# Fitting an Antibody to Cas1

How does an antibody grip a surface where exposed hydrophobic groups, backbone amides and charges of both signs lie side by side? It must cover the greasy parts while giving polar groups new partners for the water they lose. That is the problem posed by this site on the bacterial CRISPR-associated endonuclease Cas1. Every structure and binding effect here is a computational prediction, not a measurement.

Target sequence: MIKRIVEVSQAGTFLSVKLGQLVVRRDGQAVGQVPCEDIGVLLVDHTGVTYTHSVLTTLLEHGAAVVICNGQHHPAGMLMPMEGNSVQT

Starting antibody Fv: VH: QVQLQESGPGLVKPSQTLSLTCTVSGYSITSRAPWNWIRQHPGKGLEWIGYISYSGRTYYNPSLKSRVTISRDTSKNQFSLKLSSVTAADTAVYYCARAEGLTIYWGQGTLVTVSS VL: DVVMTQSPLSLPVTLGQPASISCRSSQSLSGSFASKGLEWFQQRPGQSPRLLIYGVSNRASGVPDRFSGSGSGTDFTLKISRVEAEDVGVYYCYQNAYSPETFGQGTKLEIK

Co-folded model of the target and the binder:
Amino acid sequence: MIKRIVEVSQAGTFLSVKLGQLVVRRDGQAVGQVPCEDIGVLLVDHTGVTYTHSVLTTLLEHGAAVVICNGQHHPAGMLMPMEGNSVQT
Amino acid sequence: QVQLQESGPGLVKPSQTLSLTCTVSGYSITSRAPWNWIRQHPGKGLEWIGYISYSGRTYYNPSLKSRVTISRDTSKNQFSLKLSSVTAADTAVYYCARAEGLTIYWGQGTLVTVSS
Amino acid sequence: DVVMTQSPLSLPVTLGQPASISCRSSQSLSGSFASKGLEWFQQRPGQSPRLLIYGVSNRASGVPDRFSGSGSGTDFTLKISRVEAEDVGVYYCYQNAYSPETFGQGTKLEIK
Repeated sequence: MIKRIVEVSQAGTFLSVKLGQLVVRRDGQAVGQVPCEDIGVLLVDHTGVTYTHSVLTTLLEHGAAVVICNGQHHPAGMLMPMEGNSVQT
Repeated sequence: QVQLQESGPGLVKPSQTLSLTCTVSGYSITSRAPWNWIRQHPGKGLEWIGYISYSGRTYYNPSLKSRVTISRDTSKNQFSLKLSSVTAADTAVYYCARAEGLTIYWGQGTLVTVSS
Repeated sequence: DVVMTQSPLSLPVTLGQPASISCRSSQSLSGSFASKGLEWFQQRPGQSPRLLIYGVSNRASGVPDRFSGSGSGTDFTLKISRVEAEDVGVYYCYQNAYSPETFGQGTKLEIK
């Protein structure tokens, strides 16, 4: 199974996890969902994106990386899983 | 419309293995979605147990991980829970569930009592 | 785990009267955008649960303005200003700010 890069780049986007799904919400509406198992990288590319602590812990526990971009849309840093197999980033 | 129905014994003796099956209709369990087990202890809220993904990979609540096995039978469109070495603390109503966006589809629940 | 405790568990109400459902979390939902993960679901008889309130106080699309949510920290409330016959069902509070996600026991609202 090919792991996905999920990019979130719109202000007002809220990310949460519900029963193993990453739920992408804007203006109170679910605008998308992705099974956490499918995510290889979550790319957060807007300073107005918010997310819960459980998004970070769940994605890392599923072997995903989280990349945070700065206001110029350049990667500023990343969170990597501490356990499990090596993951290319 | 997705429907989920739990089945299995309502009474289990301490130290034995609790075994439940969820039958899914209206949706294939091989579709790209996680299939969850959740339980509710008497007078308490719900506790997430774990899920099996469409690929067969499992993810468990760390507090239960050593005792939990979730499996599936794709030919019957079913997924199952086994919880080993049960005690009275495992008495609960057990639900199967799946999220779709902001909506949760879950079953009616089945009470499992752990008692001599 | 964050335990969500609802009261009452059974709520008989006369049509047209207000109803109030309490939910208490075992841990504060004040940090890490945690209150944004506090939600209320409505499950009408024979139907799947639907989102009613998100982020403590925001009504989901299509939810009548007689429903309101409030609270902070560990204490949250769902209110129905005037109960209608279609409001019969089970109401759950829920949080997914901290892993694992957790639900309240449910409150069954019924008409006297």

Residues are numbered sequentially along each chain, not by an antibody scheme.

## Heavy-chain P34T

Problem: Does heavy-chain P34T, in CDR-H1, sacrifice binding strength?

Solution: Yes, predicted strength falls sharply. Proline rests against target G20 and Q21, whereas the threonine variant has no reliable pose. A hydroxyl may be costly to bury here. The starting design remains the running best.

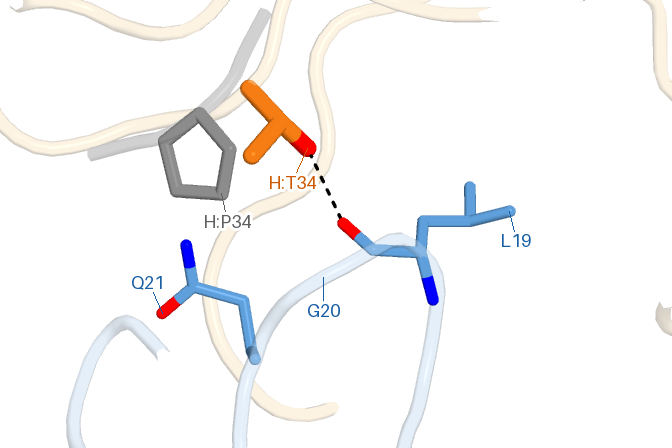
Heavy-chain P34T beside target L19, G20 and Q21, with the old side chain gray, the new one orange and target residues blue. Dashes in these pictures mark polar contacts in a single prediction; the description keeps to bonds found in a majority of the models.

## Light-chain S61D

Problem: How does light-chain S61D, in CDR-L2, compare with the running best?

Solution: It probably matches it. Serine only grazes target Q29 and aspartate makes no lasting contact, so little seems at stake. Serine stays.

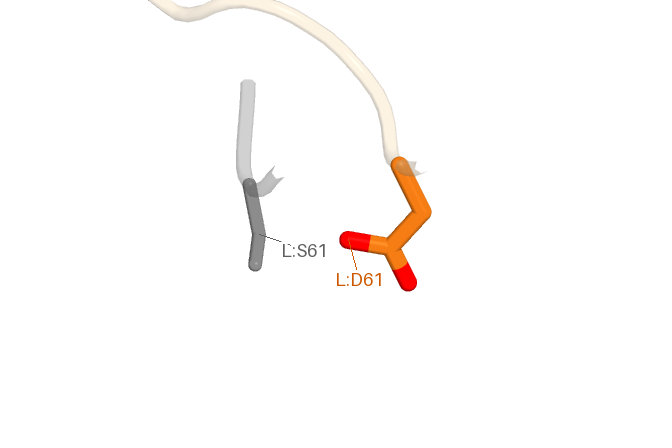
Light-chain S61D, with the old binder laid onto the new pose and no target residue close enough to draw.

## Heavy-chain Y59R + light-chain S32L

Problem: Assume heavy-chain Y59R + light-chain S32L are introduced. Is binding predicted to drop?

Solution: No, it is predicted to stay about level. In CDR-H2, tyrosine's packing against target H62 gives way to arginine's faint contact with E61 and H62. In CDR-L1, leucine loses serine's marginal touch on target Y51. Heavy-chain R57 also loses its salt bridge to target E37, perhaps offset by new packing elsewhere. Neither mutation is kept.

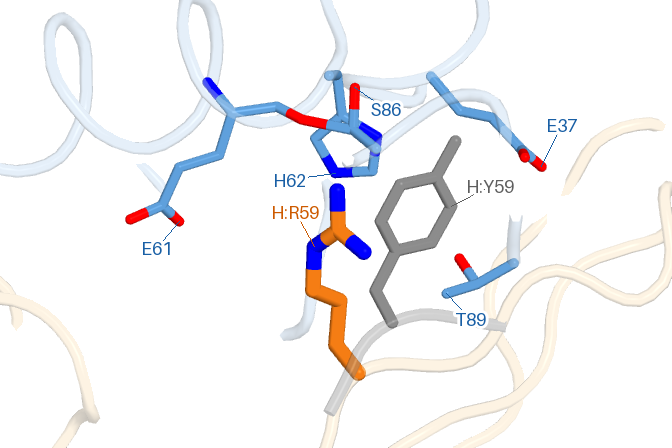
Heavy-chain Y59R near target E37, E61 and H62.

## Heavy-chain P34V

Problem: True or false: heavy-chain P34V would outperform the running best.

Solution: True, it is predicted to bind better. Valine keeps the contacts with target G20 and Q21 and also reaches P35. This extra nonpolar packing apparently outweighs a lost salt bridge to target E37 and a lost hydrogen bond to Q33. The variant becomes the running best.

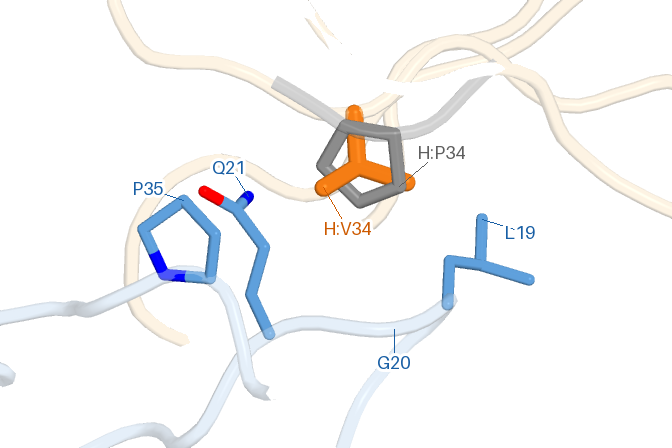
Heavy-chain P34V with target G20, Q21 and P35.

## Heavy-chain T103D

Problem: Is binding worse or better with heavy-chain T103D, in CDR-H3?

Solution: Neither; predicted binding is essentially unchanged. Threonine has no stable contact, and aspartate merely brushes target K18. The charges are complementary, but no salt bridge forms. The running best stands.

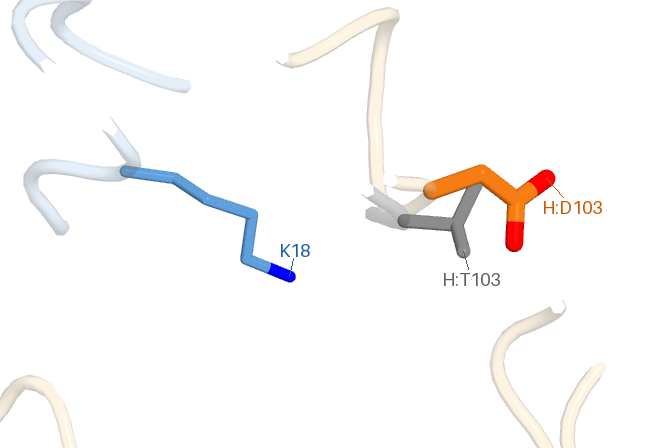
Heavy-chain T103D near target K18.

## Light-chain N96L

Problem: Does light-chain N96L, in CDR-L3, sacrifice binding strength?

Solution: Yes, computed strength declines. Asparagine hydrogen-bonds to the backbone of target V17, which leucine's side chain cannot do. New packing against target S16 and an added backbone bond to T52 apparently fail to compensate. Asparagine stays.

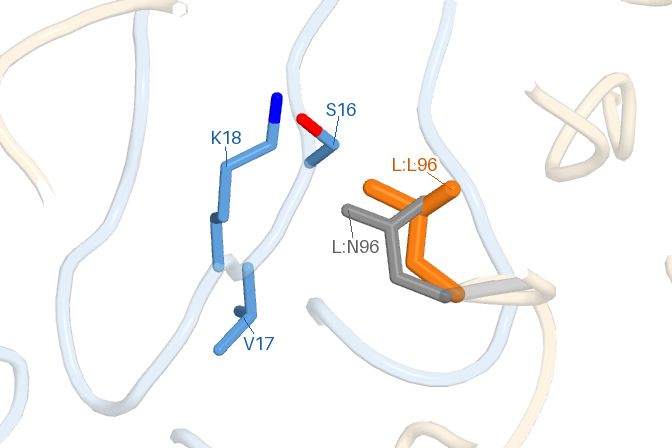
Light-chain N96L beside target S16, V17 and K18.

## Heavy-chain V34A

Problem: How does heavy-chain V34A fare against the running best?

Solution: It probably underperforms. Valine spans target G20, Q21 and P35, while alanine reaches only G20. A lone methyl group seems too small for the space, so valine stays.

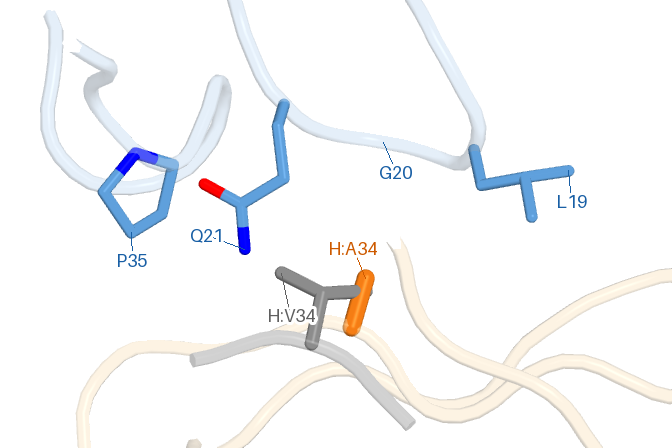
Heavy-chain V34A with target G20, Q21 and P35.

## Heavy-chain R32I + S53W

Problem: Suppose heavy-chain R32I + S53W are introduced. Is binding predicted to drop?

Solution: Yes, it is predicted to drop steeply. In CDR-H1, isoleucine retains contact with target P35 but forfeits arginine's salt bridge to D38. In CDR-H2, tryptophan spreads over target P35, C36, E37 and H62 but loses serine's hydrogen bond to E37. Taking partners from two carboxylates is plausibly costly, though each mutation's share is unknown. Both are discarded.

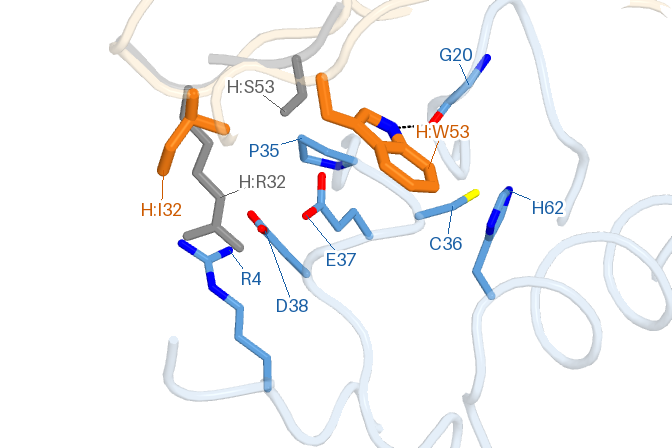
Heavy-chain R32I + S53W around target P35, E37, D38 and H62.

## Heavy-chain Y54R + light-chain A97R

Problem: True or false: heavy-chain Y54R + light-chain A97R would outperform the running best.

Solution: False, predicted binding is far worse. The CDR-H2 tyrosine lies against target P35 and hydrogen-bonds to D38, while the CDR-L3 alanine pairs its backbone with that of target S54. The variant cannot be placed reliably, so no new contacts explain the loss. Neither arginine is kept.

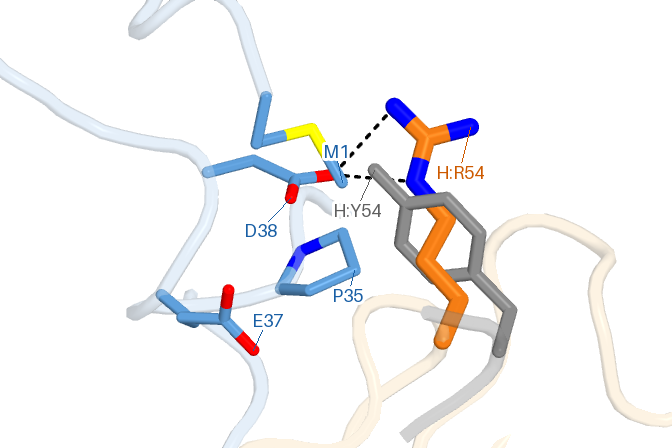
Heavy-chain Y54R near target P35, E37 and D38.

## Light-chain A97F

Problem: Is binding worse or better with light-chain A97F?

Solution: Much worse, by prediction. Phenylalanine preserves the backbone pairing with target S54 and adds packing against T52 and H53, while heavy-chain L102 loses a backbone bond to target K18. These contacts hardly explain so large a loss; the ring may strain a closely fitted loop. Alanine stays.

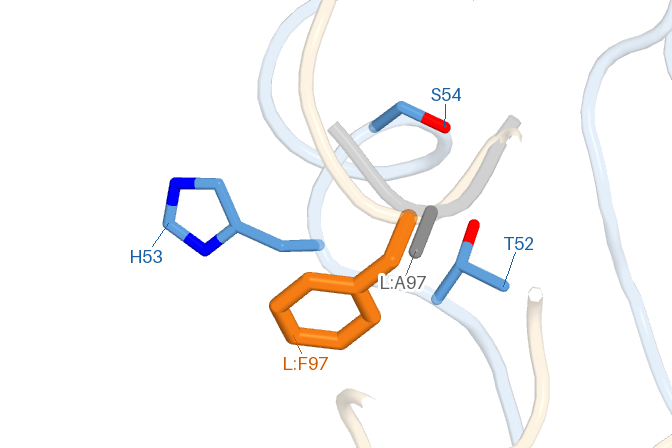
Light-chain A97F beside target T52, H53 and S54.

## Heavy-chain V34F + A99P

Problem: Does heavy-chain V34F + A99P sacrifice binding strength?

Solution: Yes, modelled strength falls greatly, and no trustworthy pose emerges. Phenylalanine may overfill valine's space by target G20, Q21 and P35. Proline may distort CDR-H3, where alanine touches target K18 and L19 and bonds through its backbone to Q21. Either could be responsible, and both are dropped.

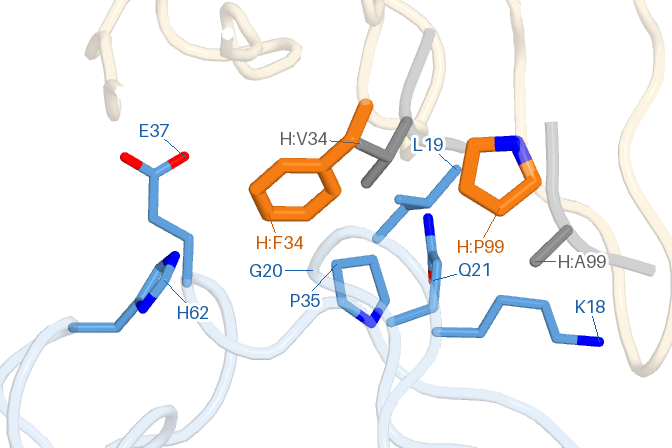
Heavy-chain V34F + A99P with target K18, L19, G20, Q21 and P35.

## Heavy-chain R32K + Y51F

Problem: How does heavy-chain R32K + Y51F compare with the running best?

Solution: It probably underperforms. Lysine keeps the salt bridge to target D38 but loses packing against P35. In CDR-H2, phenylalanine still covers target G20 but lacks the hydroxyl that bonds to H62. Each conservative mutation removes something, and neither is kept.

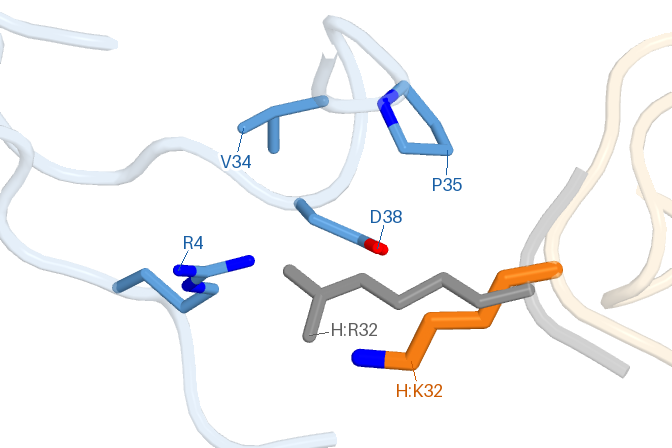
Heavy-chain R32K near target R4, P35 and D38.

## Heavy-chain R32S + Y51W

Problem: Assume heavy-chain R32S + Y51W are introduced. Is binding predicted to drop?

Solution: Yes, a drop is predicted. Serine gives up the salt bridge to target D38, and tryptophan replaces the hydrogen bond to target H62 with packing. Polar contacts gained elsewhere apparently cannot repay these losses. The running best is unchanged.

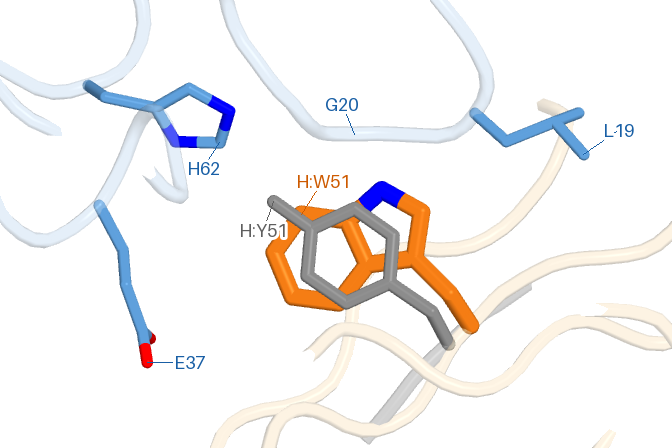
Heavy-chain Y51W with target G20, E37 and H62.

## Heavy-chain A99V + light-chain K36N

Problem: True or false: heavy-chain A99V + light-chain K36N would outperform the running best.

Solution: False, it is expected to underperform. Valine reproduces alanine's contacts, but in CDR-L1 asparagine only skims target F14, against which the longer lysine rests. Heavy-chain V34 also loses target P35. Thinner packing may explain the result, without singling out either mutation. Both are set aside.

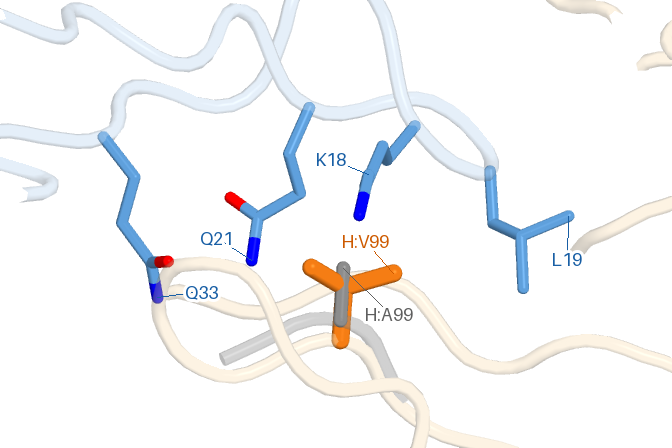
Heavy-chain A99V beside target K18, L19 and Q21.

## Light-chain G37L + N96Q

Problem: Is binding worse or better with light-chain G37L + N96Q?

Solution: Worse, as computed. In CDR-L1, leucine turns glycine's glancing contact into packing against target F14 and T52. However, glutamine loses asparagine's bond to the target V17 backbone, and light-chain E101 loses its bond to target L19. As with light-chain N96L, added packing seems a poor trade for these hydrogen bonds. Neither mutation is kept.

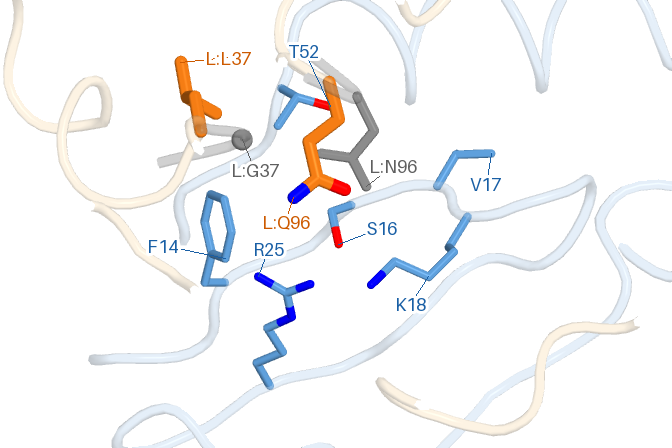
Light-chain G37L + N96Q near target F14, V17 and T52.

## Heavy-chain Y59K + light-chain F33G

Problem: Does heavy-chain Y59K + light-chain F33G sacrifice binding strength?

Solution: No, predicted strength improves. Lysine exchanges tyrosine's packing against target H62 for a salt bridge to E61, which arginine here does not form. In CDR-L1, glycine gives up phenylalanine's contact with target T50 and only brushes F14, Y51 and T52. The salt bridge may help, as may a more flexible loop, but neither is tested alone. Both mutations enter the running best.

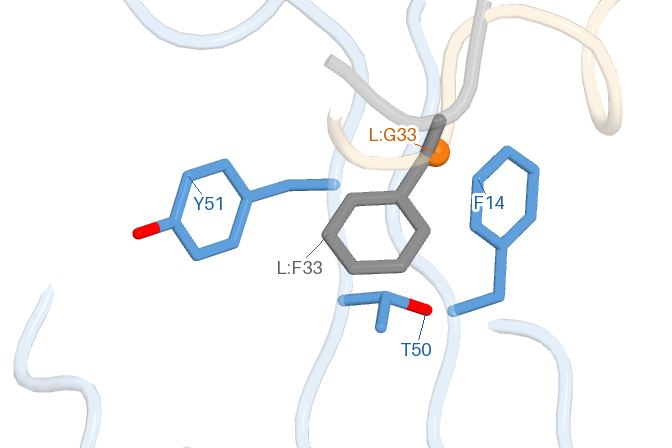
Light-chain F33G with target F14, T50 and Y51.

## Heavy-chain S53T + G101Y

Problem: How does heavy-chain S53T + G101Y measure up to the running best?

Solution: It probably underperforms. Threonine keeps the hydrogen bond to target E37, and the CDR-H3 tyrosine keeps glycine's backbone bond to target Q33; both add packing. Heavy-chain R32 and R57 lose some packing, but the contacts offer no clear explanation. Perhaps the loop needs glycine's flexibility. Neither mutation is kept.

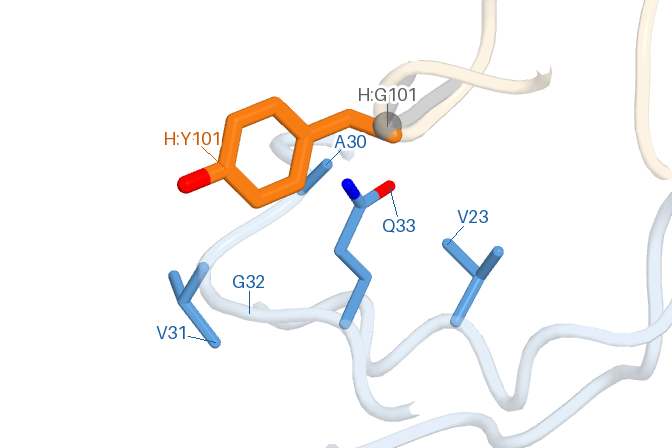
Heavy-chain G101Y beside target A30, G32 and Q33.

## Heavy-chain T103D + light-chain G37A

Problem: Suppose heavy-chain T103D + light-chain G37A are introduced. Is binding predicted to drop?

Solution: No, it is predicted to rise. Aspartate again grazes target K18, while alanine adds a faint touch on target T52 to glycine's on F14. Since heavy-chain T103D alone ties in an earlier background, alanine may contribute, perhaps by steadying its loop, but such slight contacts cannot settle the cause. Both mutations are kept.

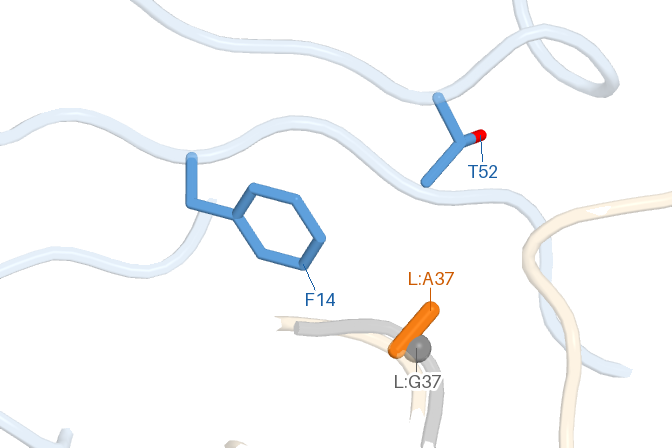
Light-chain G37A near target F14 and T52.

## What Cas1 wants from a binder

The overall best carries heavy-chain P34V + Y59K + T103D and light-chain F33G + G37A, and is predicted to bind far better than the start.

Final sequence: VH: QVQLQESGPGLVKPSQTLSLTCTVSGYSITSRAVWNWIRQHPGKGLEWIGYISYSGRTKYNPSLKSRVTISRDTSKNQFSLKLSSVTAADTAVYYCARAEGLDIYWGQGTLVTVSS VL: DVVMTQSPLSLPVTLGQPASISCRSSQSLSGSGASKALEWFQQRPGQSPRLLIYGVSNRASGVPDRFSGSGSGTDFTLKISRVEAEDVGVYYCYQNAYSPETFGQGTKLEIK

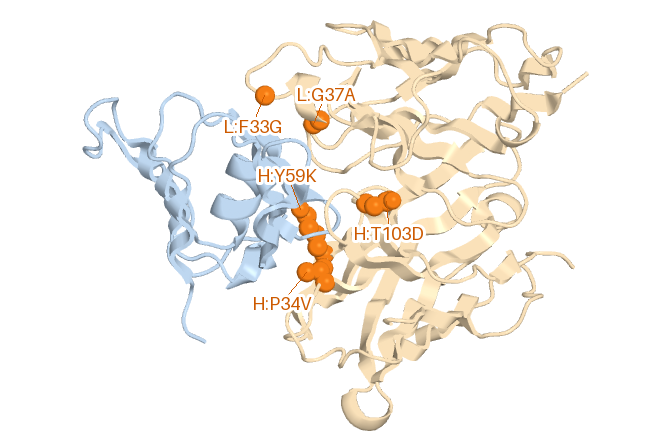
The final complex, with the target pale blue, the binder pale orange and side chains that differ from the start as orange spheres.

The predictions favor a medium-sized nonpolar residue at heavy-chain 34, where valine spans target G20, Q21 and P35. They also favor polar partners for the target's acids: heavy-chain R32 and Y54 for D38, heavy-chain S53 and S55 for E37, and heavy-chain K59 for E61. Heavy-chain Y51 supplies a hydroxyl for target H62. Evidence for these polar partners comes only from paired mutations or modelled contacts.

In the light chain, the favored residues are asparagine at 96 for the target V17 backbone, small alanine at 97 beside target S54, and possibly small residues at 33 and 37. Though never varied, light-chain E39 pairs with target K18, and heavy-chain I38 and I104 cover target L19.

The predictions disfavor a polar or undersized side chain at heavy-chain 34, bulk at light-chain 97, and extra packing bought with the hydrogen bonds to the target's backbone.